# Reading the interface between a minibinder and a Bordetella HPt domain

The target is an HPt (histidine phosphotransfer) domain-containing protein from Bordetella, and the sequence here may cover just one domain of it. Its site is mostly helical, a hydrophobic patch bordered by polar and charged side chains.

Target sequence: MPMLLDLSTLTELYPGREGRRQFLQRALEIMREDRQALRDTLERHAYAEAGELAHRLQGSAAFLTGDPEQCAAILVPLEQAARKGLATVAQDTLATALSHLMALESAIEQEIQAD

Starting minibinder, 94 residues: SEIREVLAEFFREARESLPDLGEELIRRLRELARRHMRGEDPADTARQVRASVKHLVRAIGGQNGMSEASAVEFEAAEDDDQLEELIEEIAASN

Predicted starting complex, target first:
């Protein structure tokens, strides 16, 4: 089940649409940078950094989806593998996390472009 | 106070679990709380602050071991005096 964008809390914090859009633009930029850095750090075997990035991405996704259990199920296995310094992070674990994050980012971008 | 300590724990966890986004959200919560204390917002500001704290606690409380009691305290602030105290502490927070 993909991560689904949930704007209910963000709408309460930012009742005006422009404020929500600006927040979402910043969130999208941060998540894209962190996701790209996650891939790069894993390729360089910078596992402590990779673990930190997976943790940051989990927090951002949990806020934007309102579903911390789903986000943990997707990202905690990756974070734990990275923090343990495992020489081979399971390819399916990484691919699944990246796919979910990219789908969430696409939903955020669509919301920014709406109207 | 006890609320002040719980709030400090909450802000620490938000900053750790939500990178630049956490600081932005904390800043927004403080702005809403300060507007309420100045009388500049409609009667719904207290509800908005409570709902936002509740959501953030749910989003971040499980990652870093924020106590379940602290999370329940934020979610269970039902009477007007407890809610007003929370808003005052948020408005006064650093």
């Amino acid at each position: 089940m993909p991560m689904l964008l949930d704007l209910s809390t963000l709408t309460e914090l930012y009742p005006g649409r422009e404020g929500r859009r600006q927040f979402l633009q910043r969130a999208l930029e941060i998540m894209r940078e962190d996701r790209q850095a996650l891939r790069d750090t894993l390729e360089r075997h910078a596992y402590a950094e990779a673990g930190e990035l997976a943790h940051r991405l989990q927090g951002s996704a949990a806020f934007l989806t309102g579903d911390p259990e789903q986000c943990a199920a997707i990202l905690v296995p990756l974070e734990q593998a990275a923090r343990k310094g495992l020489a081979t992070v399971a390819q399916d674990t990484l691919a699944t996390a990246l796919s979910h994050l990219m789908a969430l980012e696409s939903a955020i971008e669509q919301e920014i472009q709406a109207d | 106070s006890e609320i002040r300590e719980v709030l400090a724990e909450f802000f620490r966890e938000a900053r750790e679990s939500l990178p630049d986004l956490g600081e932005e959200l904390i800043r927004r919560l403080r702005e809403l709380a300060r507007r309420h204390m100045r009388g500049e917002d409609p009667a719904d500001t207290a509800r908005q602050v409570r709902a936002s704290v509740k959501h953030l606690v749910r989003a971040i409380g499980g990652q870093n071991g924020m106590s379940e009691a602290s999370a329940v305290e934020f979610e269970a602030a039902e009477d007007d005096d407890q809610l007003e105290e929370l808003i005052e502490e948020i408005a006064a927070s650093n």

At the start, L21 and L25 on binder helix 2 lie against target F23, while binder helix 3 runs past target T9, E12, L13 and F63. Residues belong to the binder unless marked as the target's. Each design is compared with its parent, the best design so far. All structures and binding outcomes here are computed, not measured.

## The central helices and their flanks

Is the S52L+Q63R design predicted to be a stronger binder than the start?

Result: Yes, far stronger in the prediction, and it becomes the parent. On helix 3, S52 touches only target L13, whereas leucine also reaches target F63, plausibly filling space between two hydrophobic side chains. In the following loop, R63 keeps glutamine's packing against target H55 and Q58, adds hydrogen bonds to both, and forms a salt bridge with target E79. The substitutions arrive together, so neither can claim the gain alone.

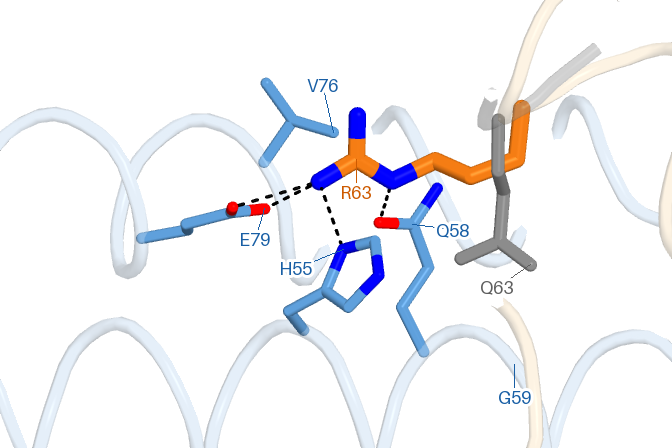
Q63R beside target H55, Q58 and E79, with the old side chain gray, the new one orange and target residues blue. Throughout, dashed lines are the polar contacts of just the one model drawn; some don't hold up in repeat predictions, and the text doesn't count them.

Assuming L21R+E24L were built, would it beat the parent at binding the target?

Result: Probably not; it is predicted to fall far short. In the parent's helix 2, L21 nestles among target F23, A27, I30 and S60, and E24 touches target F23. The new design cannot be placed reliably on the target, so its contacts are unknown. Putting a charge into that largely nonpolar hollow is a likely cost, though E24L may contribute.

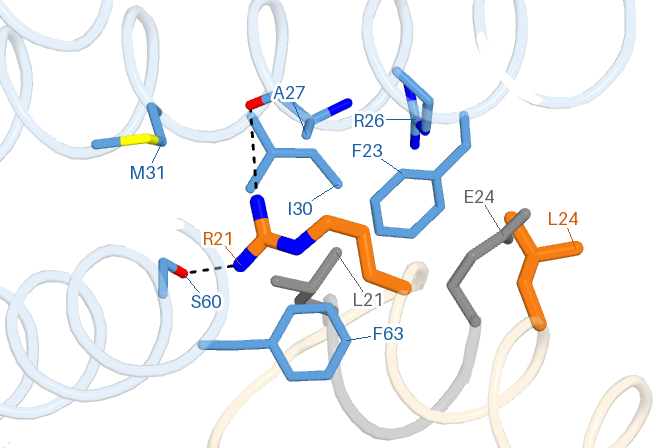
L21R+E24L with target F23, R26, A27 and I30.

True or false: E16T+R63Y is expected to outperform the parent in binding.

Result: False, the two are predicted to tie. Position 16, on helix 1, only grazes target H55 with either side chain. Tyrosine at 63 retains the packing and the hydrogen bond to target H55, but gives up the hydrogen bond to target Q58 and the salt bridge, which suggests that these two add little.

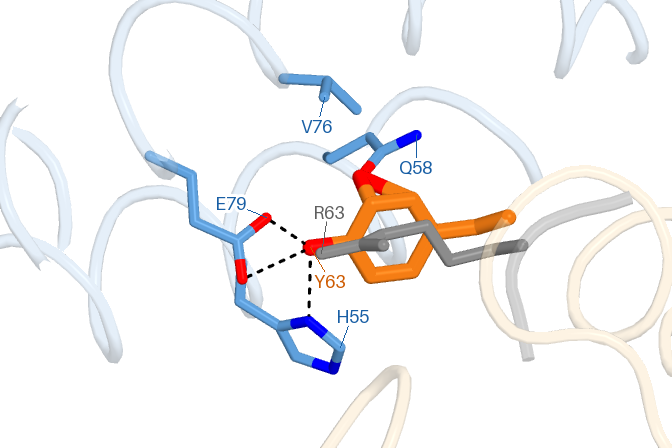
R63Y near target H55, Q58, V76 and E79.

For predicted binding, is L21I+R28L an upgrade or a downgrade?

Result: A large downgrade. Isoleucine meets the same target residues as L21. Further along helix 2, leucine at 28 rests against target L13 and Y14 but cannot replace arginine's hydrogen bond to the target L13 backbone. That missing bond may be the cost, or isoleucine's different branching may fit poorly; the pair leaves both possibilities open.

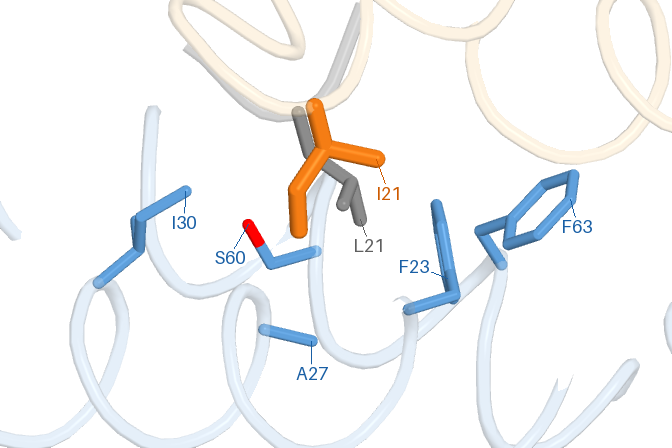
L21I among target F23, A27, I30 and S60.

Does S17R leave predicted binding increased, decreased or unchanged?

Result: Essentially unchanged. Serine and arginine at this helix 1 position both just skim target H55, R56 and G59. L18 loses touch with target F63, and R63 loses its hydrogen bond to target H55, without evident penalty.

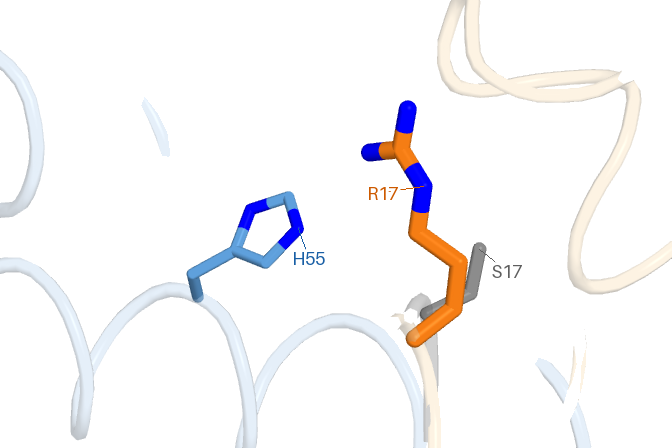
S17R next to target H55.

Is the L21P design a stronger binder in the prediction?

Result: No, it is predicted to be far weaker. No dependable bound arrangement emerges. Proline lacks both leucine's reach toward target F23, A27 and I30 and a backbone amide hydrogen, so it probably empties the hollow and may also distort the start of helix 2.

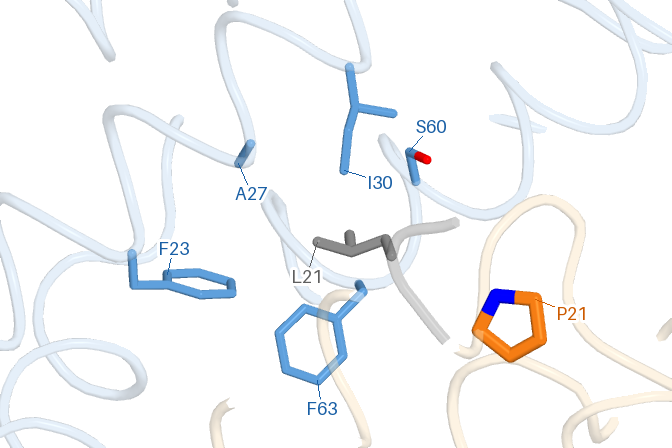
L21P laid onto the parent's pose, with target F23, A27, I30 and S60.

## Helix 3 and the loop beyond it

If A51W+R63N were built, would it bind the target better than the parent, still S52L+Q63R?

Result: Probably not; it is expected to fall short. Despite its bulk, tryptophan at 51 touches only target E12, as alanine does. Asparagine at 63 still hydrogen-bonds to target H55 and Q58 but lacks the salt bridge. Since an earlier design loses that bridge harmlessly, an awkward fit of the large ring is a reasonable suspicion, though untested alone.

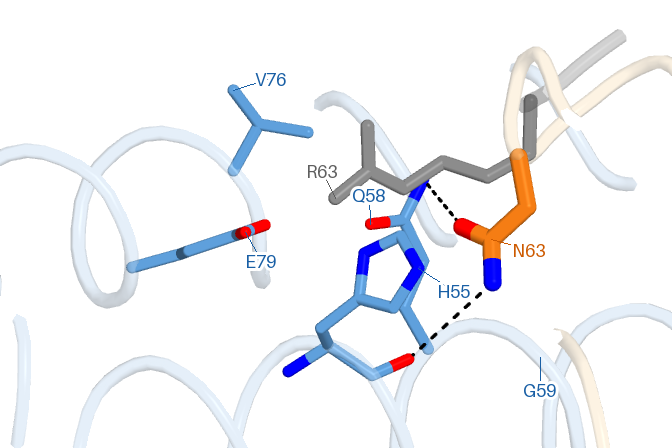
R63N beside target H55, Q58 and E79.

True or false: Q48K would outdo the parent in modelled binding.

Result: False, it is predicted to underperform by a wide margin. Q48 rests on target P15, whereas lysine makes only glancing contact with target E12 and L13. A51 also parts from target E12, and L18 from target F63, although D20 gains a salt bridge with target R26. These shifts do not readily explain so large a drop. Notice that lysine forms no salt bridge, even with a target glutamate nearby.

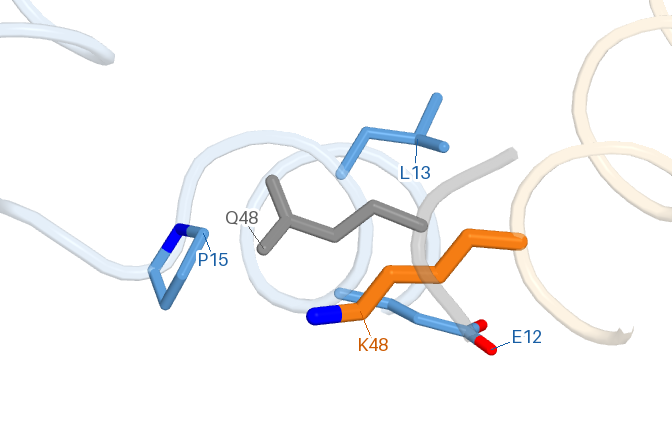
Q48K with target E12, L13 and P15.

Is R63Y on its own an upgrade or a downgrade for computed binding?

Result: Neither; a sideways move. Here tyrosine lies against target Q58 and A72, with none of arginine's hydrogen bonds or its salt bridge. Such polar contacts compete with water, which may be why aromatic packing can stand in for them.

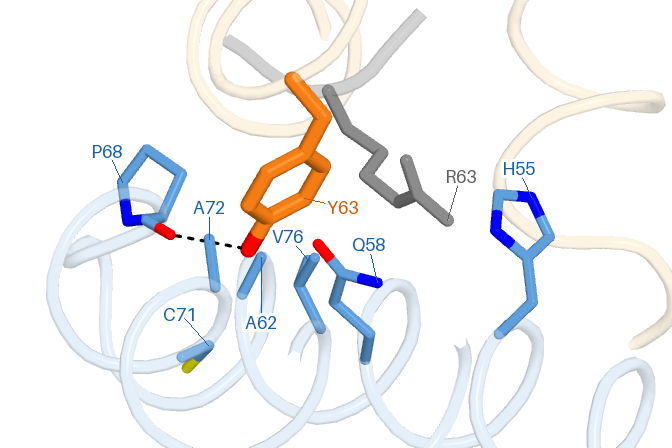
R63Y near target H55, Q58, P68 and A72.

How should we classify the predicted effect of A51V on binding: increased, decreased or unchanged?

Result: Increased, and this design becomes the parent. Valine keeps alanine's contact with target E12 and extends to target L13, so a modest addition of nonpolar bulk seems to suit this spot. Elsewhere, L21 gains contact with target L64, and Q48 trades its packing against target P15 for a hydrogen bond to the target E12 backbone.

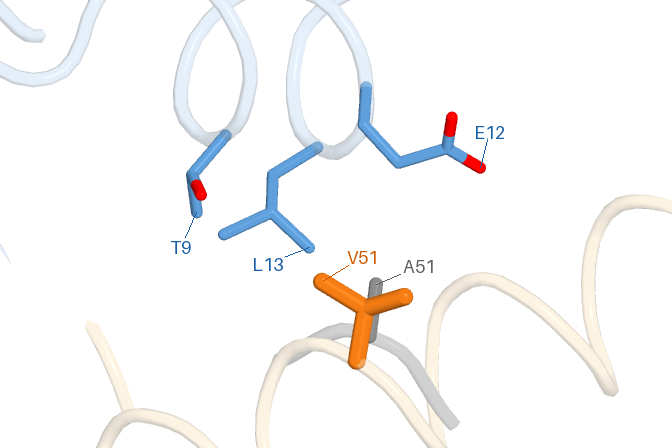
A51V beside target T9, E12 and L13.

## Helix 1, the turn into helix 2 and the rim

Does P19G make a stronger predicted binder?

Result: Yes, predicted binding is stronger, and the substitution is carried forward. Proline, in the turn between helices 1 and 2, leans on target R56, and glycine nearly abandons that contact. However, the backbone of neighboring L18 now hydrogen-bonds to target S60. Glycine's flexibility plausibly lets the turn settle into this position, and the design gains even though D20 approaches the like charge of target E33.

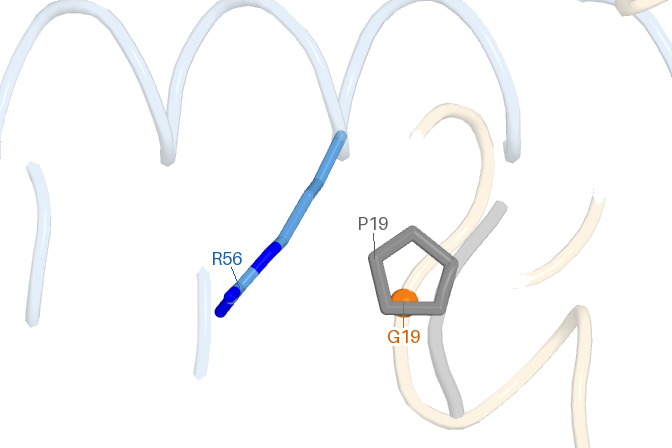
P19G next to target R56.

Supposing V6A were made, would it beat this new parent at binding?

Result: Probably not; they are predicted to be even. Neither side chain at this helix 1 position makes lasting contact with the target. A hydrogen bond appears between R58 and the target G66 backbone, with no evident benefit.

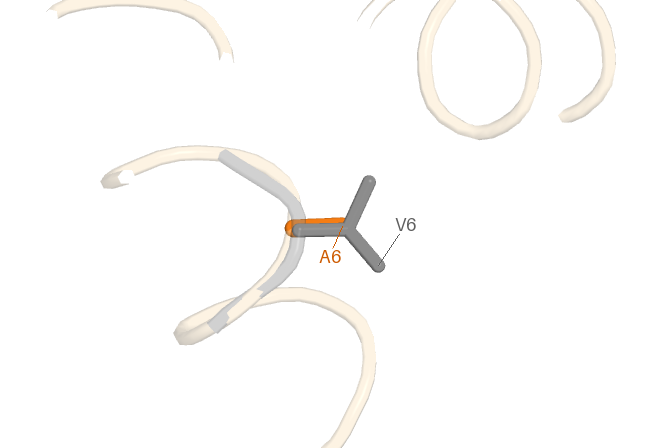
V6A, with no target residue close enough to be drawn.

True or false: L18V+E73M is predicted to bind better than the parent.

Result: True, and both substitutions pass into the parent. At the end of helix 1, valine keeps the packing against target G59 and the backbone hydrogen bond to target S60, while shedding leucine's packing against target S60 and F63. S17 gains a hydrogen bond to target H55, and D20 no longer sits close to target E33. A shorter side chain may seat the turn better. Position 73, on helix 4, has no steady target contact either way, but an indirect contribution cannot be excluded.

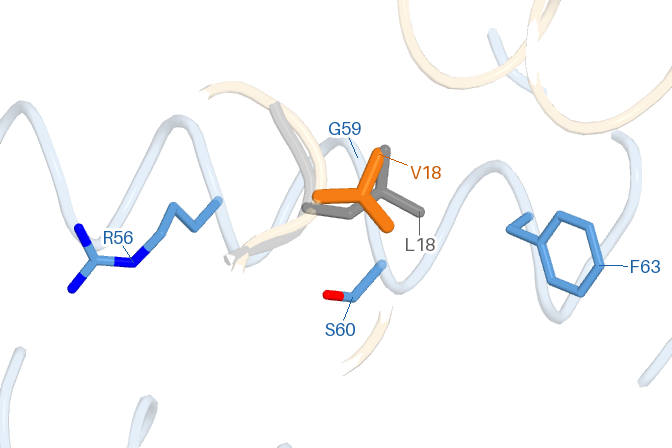
L18V with target R56, G59, S60 and F63.

For expected binding, does R63Q+N94S count as an upgrade or a downgrade?

Result: Neither; it comes out about level. In this parent, R63 merely brushes target A72. Glutamine hydrogen-bonds to target Q58 and touches target V76, while position 94, at the chain's end, has no stable target contact before or after. Position 63 again looks tolerant, hinting that S52L matters more in the first pair.

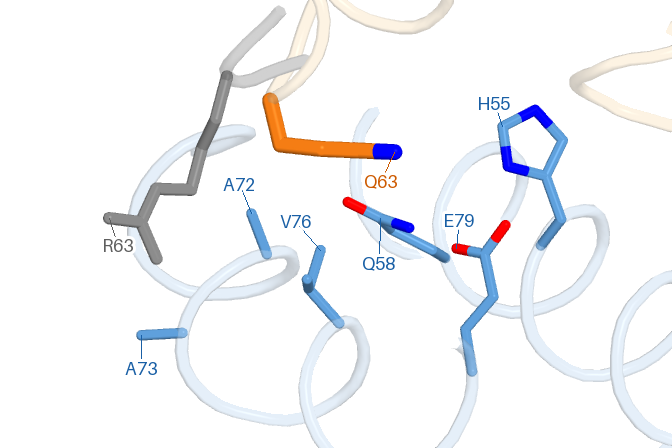
R63Q near target Q58, A72 and V76.

With V18H, is modelled binding increased, decreased or unchanged?

Result: Decreased. Histidine still lies on target G59 and hydrogen-bonds to its backbone, but the backbone bond to target S60 disappears. So do the bonds from S17 to target H55 and from Q48 to target E12, along with L21's contact with target L64. The ring seems to shift the binder's seating, and new contacts from binder H55 and L56 to target F63 do not compensate.

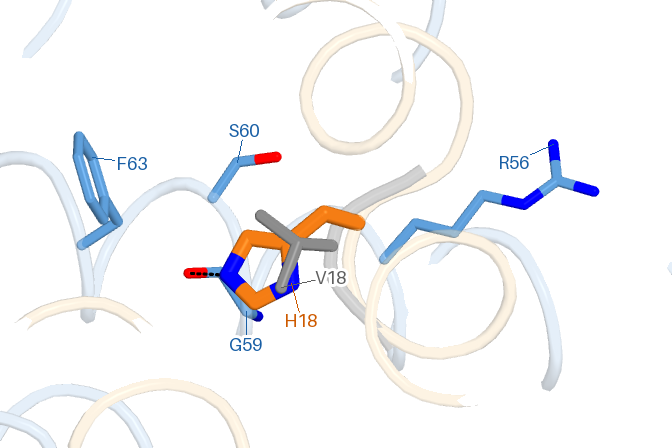
V18H beside target G59, S60 and F63.

Is S17F+L21M computed to be a stronger binder?

Result: No, it is predicted to be weaker. Phenylalanine at 17 replaces serine's hydrogen bond to target H55 with packing. Methionine stays in the hollow but exchanges target I30 for target M31, and V18 comes away from target G59. Either the lost bond or a poorer fit of the more flexible methionine could be responsible.

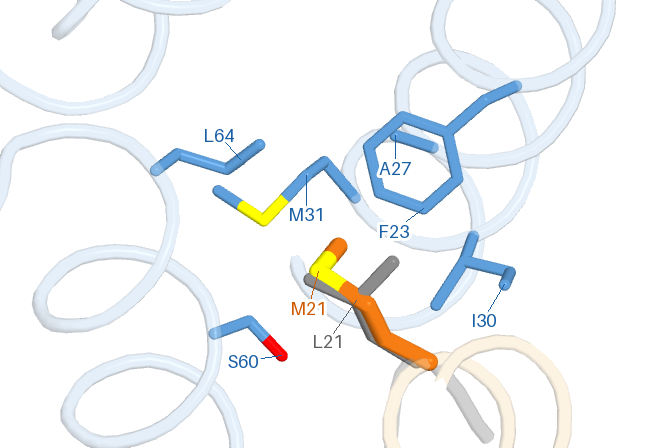
L21M among target F23, A27, I30, M31 and L64.

Assuming Q48I were built, would it bind more tightly than the parent?

Result: Probably not; the prediction puts them even. On helix 3, isoleucine replaces glutamine's hydrogen bond to the target E12 backbone with packing against target L13 and P15. Target E12 also loses its salt bridge with R47 and its contact with V51. The new nonpolar contacts may roughly repay those losses.

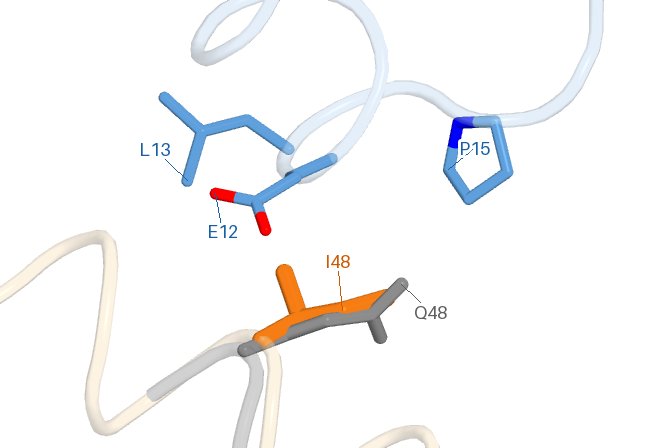
Q48I with target E12, L13 and P15.

## The whole interface

The best design in the series is L18V+P19G+A51V+S52L+Q63R+E73M. It is predicted to bind far better than the start, and its interface is modelled with confidence.

Final sequence: SEIREVLAEFFREARESVGDLGEELIRRLRELARRHMRGEDPADTARQVRVLVKHLVRAIGGRNGMSEASAVMFEAAEDDDQLEELIEEIAASN

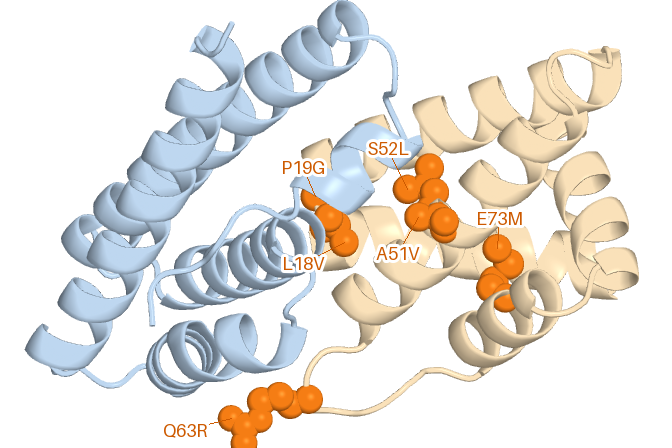
The final complex, with the target pale blue, the binder pale orange and side chains that differ from the start as orange spheres.

What, then, does this target want from a binder? The predictions favor a hydrophobic center: leucine at 21 in the hollow around target F23, A27, I30 and L64, a compact valine at 51 against target L13, and leucine at 52 spanning target L13 and F63. L25 and A59 also cover target F63, though neither is varied.

At the turn, they favor glycine at 19 and a small nonpolar residue at 18 whose backbone can bond to target S60. The hydrogen bonds from S17 and R28 look worth keeping, although each residue is lost in an unfavorable design only alongside a change at 21, and an earlier parent tolerates arginine at 17. The rim allows more choice, with glutamine or isoleucine at 48 and arginine, tyrosine or glutamine at 63.

The predictions disfavor proline at 21, lysine at 48 and histidine at 18. Paired substitutions also counsel caution over other replacements for L21, especially a charged one, and over a bulky ring at 51.